The binder covered a mostly helical surface near the N-terminus of phosphoribosyl-ATP pyrophosphohydrolase from Alphaproteobacteria: a hydrophobic strip with acidic residues at either end.

Target sequence: MTRTLADLTALVATVSDMYEAETGVRRDDDWYALKMQEELGELIAEHLRLTGRGRRKNLSDSEIRDARSDEAADLLAFLLLYARRNGIDLDAALEQKWFSYLRPASESG

Starting minibinder, 71 residues: SEERERRLLEAISAKLREVRAIGADESLSAAEKIAEFRRVRGELVELRKAVGDDEYFARVFAKAWDENMGR

Predicted structure:
Amino acid sequence: MTRTLADLTALVATVSDMYEAETGVRRDDDWYALKMQEELGELIAEHLRLTGRGRRKNLSDSEIRDARSDEAADLLAFLLLYARRNGIDLDAALEQKWFSYLRPASESG
Amino acid sequence: SEERERRLLEAISAKLREVRAIGADESLSAAEKIAEFRRVRGELVELRKAVGDDEYFARVFAKAWDENMGR
Repeated sequence: MTRTLADLTALVATVSDMYEAETGVRRDDDWYALKMQEELGELIAEHLRLTGRGRRKNLSDSEIRDARSDEAADLLAFLLLYARRNGIDLDAALEQKWFSYLRPASESG
Repeated sequence: SEERERRLLEAISAKLREVRAIGADESLSAAEKIAEFRRVRGELVELRKAVGDDEYFARVFAKAWDENMGR
């Protein structure tokens, strides 16, 4: 099944909201921004382990690749939550910034 | 007690493993997954009410989360 960014956001938000509801923690806008920075740092750390610039700690390539995938998923999840909290339509933003020159000729003509 | 806490930790952990299984189930649409997540959340709410100590529940829940949902 094809999942849209809206679908992914709803899925991630439902799970994230469960944590907040059951722990009582409250997270403000700054917390989400800082989490994205943290997760990006963790993703880069795993990348550097694979390219030989990081400490491997007796991990296999497979284990490091799995950790990298997990950190990439975390980064994406917090970007989606950040966008949700701030009313950012990521599809529209991508269209405007990256894809506007890909518009079908039928829209212009 | 430690035994009571261990049983609570396992009960919450079982619910969180169910959440992971729902998320991994490629036969479910996004809407179906969200409905299942909400059901599990309702079950966790009932468990929290049964424990009757929200701060204690929150601490054990966070531990279960770290063990089952985090790295």

On the target, the strip ran from Ala10 and Leu11 through Thr14 and Val15 to Met18 and Tyr19, flanked by Asp7 at one end and Glu22 and Thr23 at the other. The binder laid its second and third helices against it, while its last residue reached target Asp70. All structures and binding changes described here were computational predictions, not experimental observations. Each variant was made by mutating the incumbent, the best binder design up to that point.

## Variant 1: Lysine at 57

Against the incumbent, the p.Phe57Lys variant lost heavily on predicted affinity. Binder Phe57, in helix 3, had rested against target Glu22. A lysine might seem a natural partner for that glutamate, but the complex could no longer be modelled with confidence, suggesting that a flexible cation was a poor substitute for a ring.

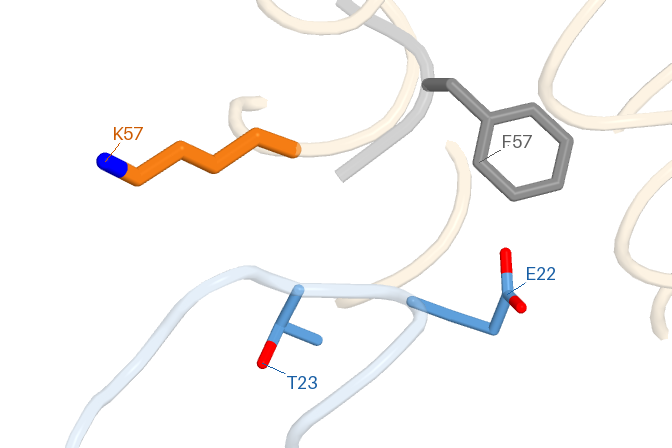
The p.Phe57Lys variant laid onto the incumbent's pose, with the old side chain gray, the new one orange, and target Glu22 and Thr23 blue. Each close-up shows one of several predicted models, with close polar atoms joined by dashes; the text goes by what most predictions agree on, which may be fewer bonds.

## Variant 2: Positions 34, 41 and 61

The combination p.Ile34Val/p.Arg41Lys/p.Phe61Ile seemed to hurt predicted binding badly. In binder helix 2, Ile34 had covered target Ala10 and Leu11, and Arg41 had lain against target Met18. In helix 3, Phe61 had spanned target Tyr19, Glu22 and Thr23. Each replacement was smaller, so packing may have thinned along the strip, but no reliable pose emerged and no single mutation could be blamed.

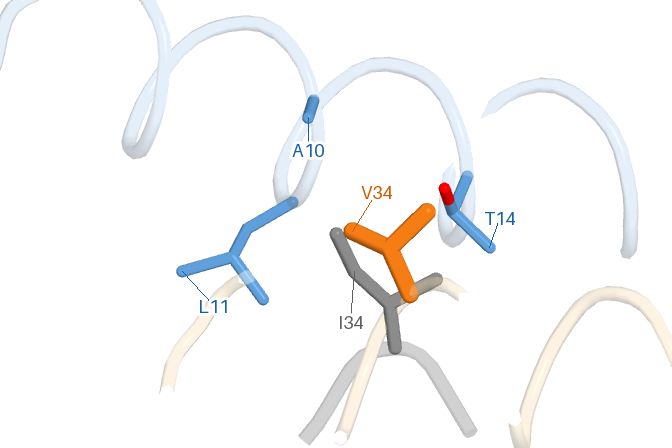
The p.Ile34Val mutation beside target Ala10, Leu11 and Thr14.

## Variant 3: Positions 37 and 45

For the p.Phe37Ile/p.Val45Ala variant, binding was predicted to improve, and it became the incumbent. In binder helix 2, Phe37 had touched target Thr14 and Val15, whereas isoleucine kept only Thr14. Position 45 grazed target Glu22 both before and after, and binder Arg41 gained a contact with target Asp17. Smaller side chains may have let the helix settle better, though the contributions of the two were not separated.

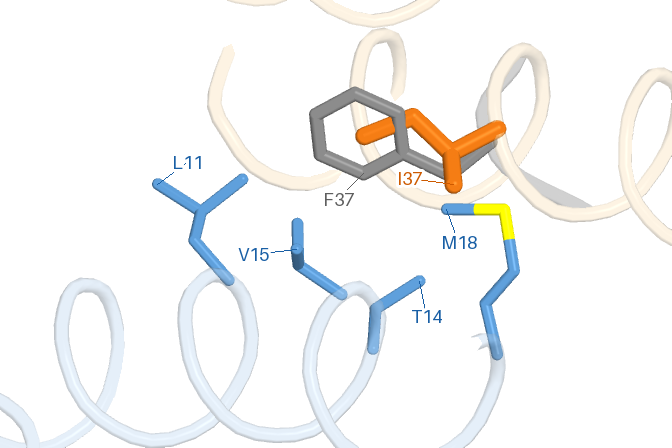
The p.Phe37Ile mutation among target Leu11, Thr14, Val15 and Met18.

## Variant 4: Histidine at 57

In the p.Phe57His variant, the modelled association with the target was stronger than in the incumbent. Histidine preserved the packing against target Glu22 and added a hydrogen bond to its backbone. Elsewhere, binder Arg48 now packed against that glutamate, and binder Arg41 traded its contact with target Asp17 for a hydrogen bond to target Thr14. A ring able to form hydrogen bonds apparently suited this polar edge, and His57 was carried forward.

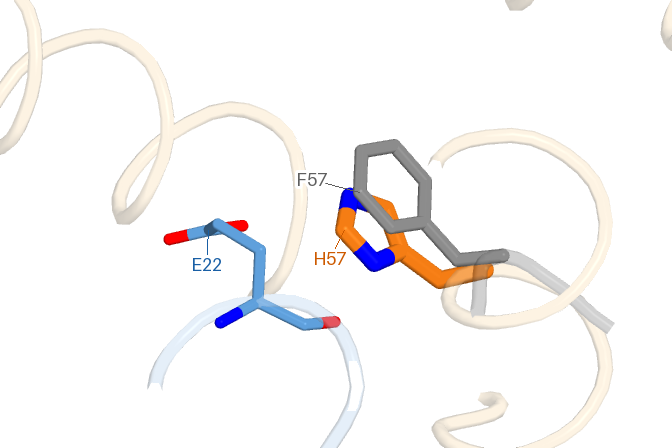
The p.Phe57His mutation next to target Glu22.

## Variant 5: Positions 16, 58 and 62

The model suggested that p.Leu16Met/p.Ala58Ser/p.Ala62Phe left affinity far lower than before. Binder Leu16, in helix 1, had only brushed target Met18. In helix 3, Ala58 had sat against target Thr23, with Ala62 just reaching target Tyr19. The bulky phenylalanine may have crowded the interface, but with three mutations and no trustworthy pose, that remained a guess.

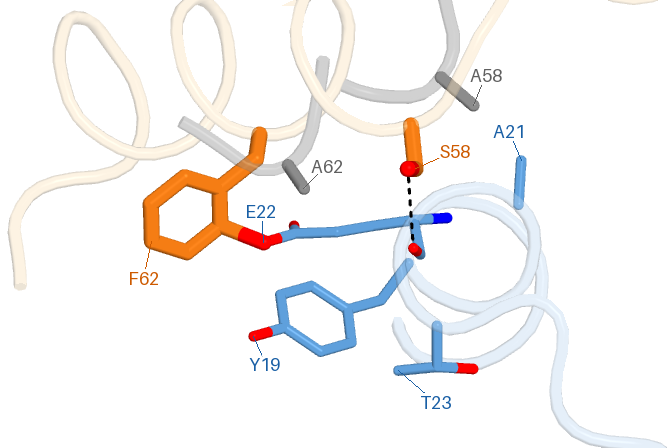
The p.Ala62Phe and p.Ala58Ser mutations with target Tyr19, Ala21, Glu22 and Thr23.

## Variant 6: Positions 26 and 48

The p.Glu26Arg/p.Arg48Ile variant lost to the incumbent on computed affinity by a wide margin. Binder Glu26, in a loop, had skimmed target Met1, and arginine there found no stable partner. Isoleucine at 48, in helix 2, gave up both the salt bridge and the packing with target Glu22. Binder His57 also let go of that glutamate, and binder Arg41 lost its hydrogen bond to target Thr14. The disruption around the glutamate looked the likelier cause.

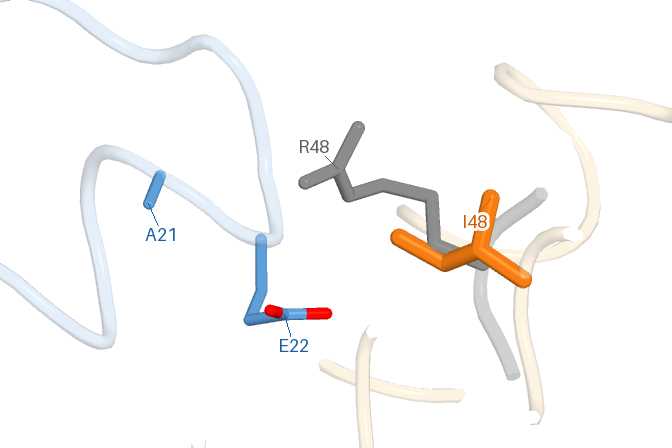
The p.Arg48Ile mutation near target Ala21 and Glu22.

## Variant 7: Arginine at 30

The p.Ala30Arg mutation appeared to damage predicted binding severely. Early in binder helix 2, the arginine kept alanine's contact with target Asp7 and even formed a salt bridge to it, while binder Arg41 lost its hydrogen bond to target Thr14. An exposed salt bridge often barely repays the cost of ordering and desolvating a long side chain, but the contacts did not fully explain so large a drop.

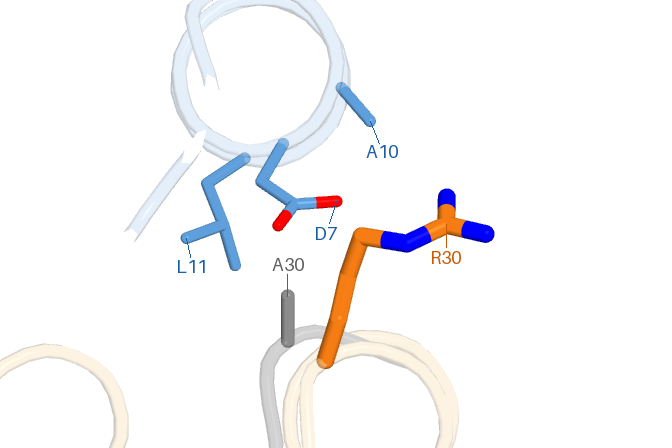
The p.Ala30Arg mutation with target Asp7, Ala10 and Leu11.

## Variant 8: Positions 16 and 19

With p.Leu16Ile/p.Val19Lys, binding was expected to deteriorate sharply. Both positions lay in binder helix 1 facing target Met18, which Val19 had packed against and Leu16 had scarcely reached. The variant could not be placed confidently. Putting a charge beside the hydrophobic methionine was a plausible cause, although the lysine was not tested alone.

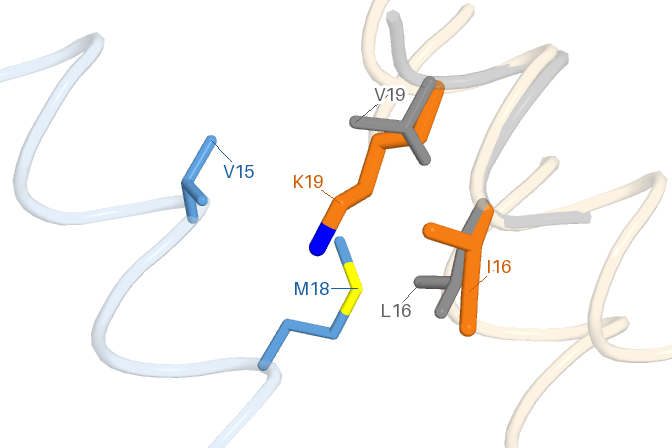
The p.Leu16Ile/p.Val19Lys variant laid onto the incumbent's pose, beside target Val15 and Met18.

## Variant 9: Positions 41 and 61

In the p.Arg41Val/p.Phe61Asn variant, the predicted hold on the target was much weaker than the incumbent's. Binder Arg41 had hydrogen-bonded to target Thr14 and leaned on Met18, while binder Phe61 had covered target Met18, Tyr19, Glu22 and Thr23. No dependable pose remained. Valine cannot make that hydrogen bond and asparagine offers little nonpolar surface, so two supports were probably removed together.

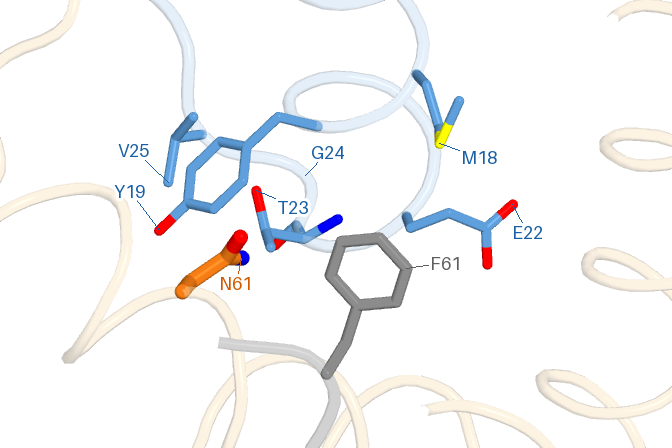
The p.Phe61Asn mutation laid onto the incumbent's pose, near target Met18, Tyr19, Glu22 and Thr23.

## Variant 10: Positions 44 and 48

According to the model, p.Leu44Ala/p.Arg48Pro left affinity greatly reduced. Binder Leu44 had bridged target Met18 and Glu22, and binder Arg48 had paired with that glutamate. Alanine would shorten the hydrophobic reach, while proline would remove the charge and could distort helix 2. Either might explain why no convincing complex was obtained.

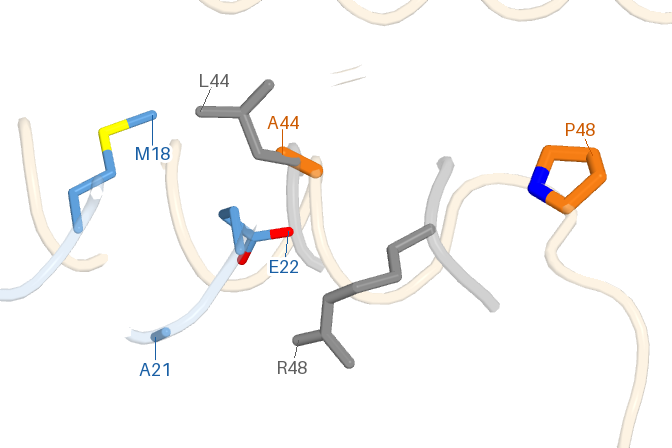
The p.Leu44Ala/p.Arg48Pro mutations facing target Met18, Ala21 and Glu22.

## Variant 11: Lysine at 61

Set against the incumbent, p.Phe61Lys lost badly on predicted affinity. It removed the binder ring that had lain across target Met18, Tyr19, Glu22 and Thr23, and the pose became uncertain. As a lone mutation, it showed that position 61 mattered in its own right. The site seemed to need a broad nonpolar face more than a positive charge near the glutamate.

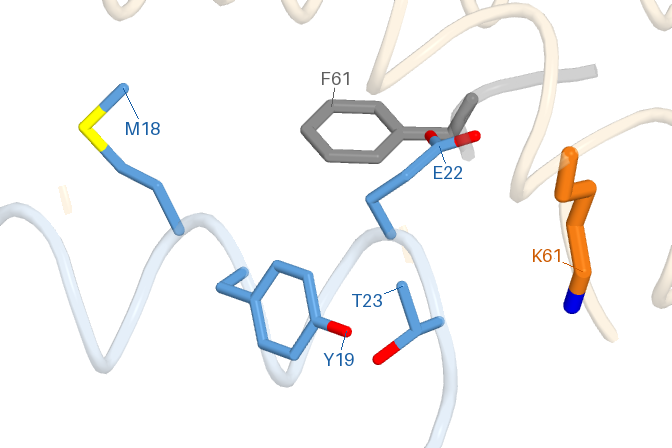
The p.Phe61Lys mutation among target Met18, Tyr19, Glu22 and Thr23.

## Variant 12: Positions 30 and 61

The pair p.Ala30Val/p.Phe61Tyr seemed to do great harm to modelled binding. Valine retained target Asp7 and added Leu11, while tyrosine kept target Tyr19, Glu22 and Thr23 but lost Met18. Binder Leu44 also came away from target Glu22, and the hydrogen bond from binder Arg41 to target Thr14 disappeared. Either the added hydroxyl or the extra bulk at position 30 could have shifted the binder, the latter echoing p.Ala30Arg.

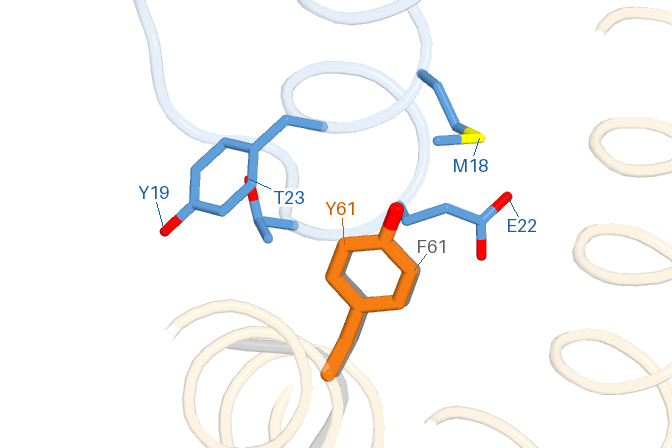
The p.Phe61Tyr mutation against target Met18, Tyr19, Glu22 and Thr23.

## Variant 13: Positions 33, 44 and 57

For p.Lys33Glu/p.Leu44Arg/p.His57Arg, binding was computed to deteriorate steeply. Binder Lys33, in helix 2, had touched target Leu11 while sitting near the like charge of target Arg3, so glutamate there looked reasonable. However, the arginines replaced a leucine packed against target Met18 and Glu22 and a histidine bonded to that glutamate's backbone. Those losses may have outweighed any benefit, but there was no credible pose to check.

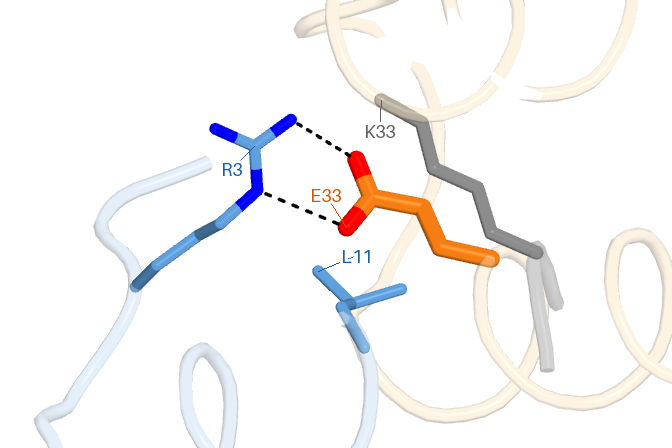
The p.Lys33Glu mutation near target Arg3 and Leu11.

## Variant 14: Lysine at 45

In the p.Ala45Lys variant, predicted binding was weaker than in the incumbent. Like alanine, the lysine made only glancing contact with target Glu22 from helix 2, and it formed no salt bridge. Binder Arg41 again lost its hydrogen bond to target Thr14, hinting at an indirect effect that the local contacts did not explain.

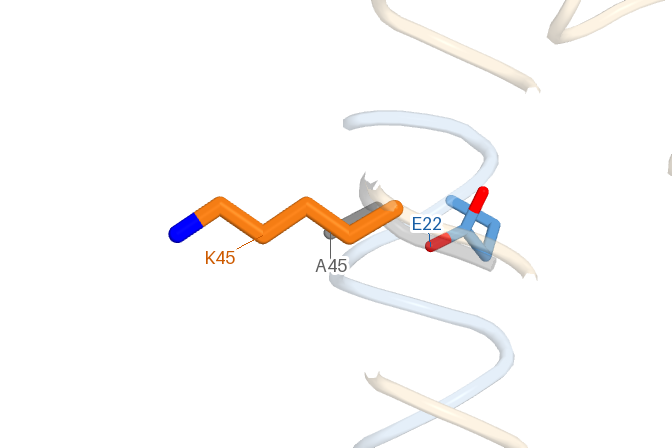
The p.Ala45Lys mutation beside target Glu22.

## Variant 15: Positions 33, 34 and 62

The model suggested that p.Lys33Ile/p.Ile34Val/p.Ala62Glu left affinity higher than before, and all three were carried forward. Binder Ile33 kept the contact with target Leu11 without putting a positive charge near target Arg3. Binder Val34 held target Ala10 and Leu11 and added Thr14, while binder Glu62 packed against target Tyr19 and Thr23, where alanine had hardly reached. Both reduced repulsion and broader packing could have helped. The tolerance of Val34 here also pointed to the other two mutations as the trouble in variant 2.

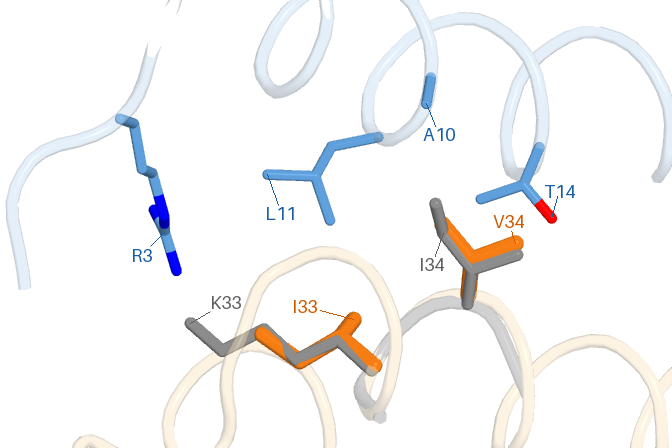
The p.Lys33Ile and p.Ile34Val mutations with target Arg3, Ala10, Leu11 and Thr14.

## Variant 16: Positions 48 and 57

Against the incumbent, the p.Arg48His/p.His57Tyr variant roughly tied on predicted affinity and was not adopted. Binder His48 lacked the salt bridge and only skirted target Ala21 and Glu22. Binder His57 had by now bonded to both the backbone and the side chain of that glutamate, and tyrosine kept the side-chain hydrogen bond and the packing. The salt bridge thus seemed dispensable, at least while a polar ring still engaged the glutamate.

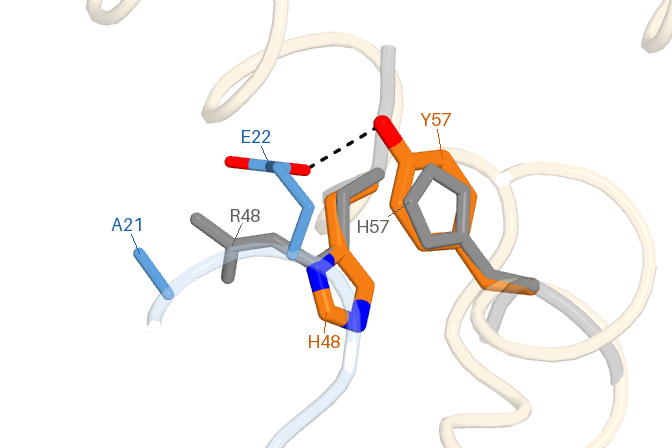
The p.Arg48His/p.His57Tyr mutations around target Ala21 and Glu22.

## The resulting design and the target's preferences

The best design was variant 15, carrying p.Lys33Ile/p.Ile34Val/p.Phe37Ile/p.Val45Ala/p.Phe57His/p.Ala62Glu. It ranked far above the start in predicted binding, and its interface was modelled with confidence.

Final sequence: SEERERRLLEAISAKLREVRAIGADESLSAAEIVAEIRRVRGELAELRKAVGDDEYHARVFEKAWDENMGR

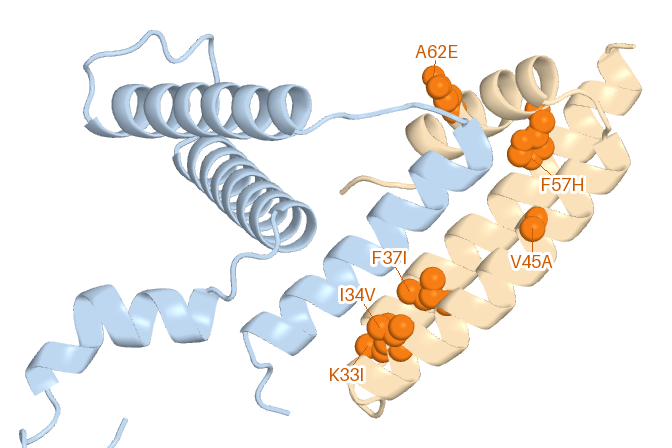
The final complex, with the target pale blue, the binder pale orange, and side chains that differ from the start as orange spheres.

The predictions favored compact hydrophobic side chains over target Ala10, Leu11 and Thr14, supplied by binder Ile33, Val34 and Ile37, with a small alanine at position 30. Around target Met18 and Tyr19, the interface rested on binder Val19, Leu44, Phe61 and Trp65, with Glu62 alongside. The evidence was clearest for Phe61, whereas Trp65 was never varied, nor was binder Arg71, which paired with target Asp70.

Among polar contacts, the predictions favored a hydrogen-bonding ring at binder position 57 against target Glu22, accompanied by binder Arg48 in the best design. They also favored binder Arg41 reaching target Thr14, a bond whose loss accompanied several setbacks. They disfavored lysine in place of the rings at binder positions 57 and 61, and variants that enlarged position 30 or put charges in place of the hydrophobic residues around target Met18. A nearby acid on the target was not reason enough to add a positive charge.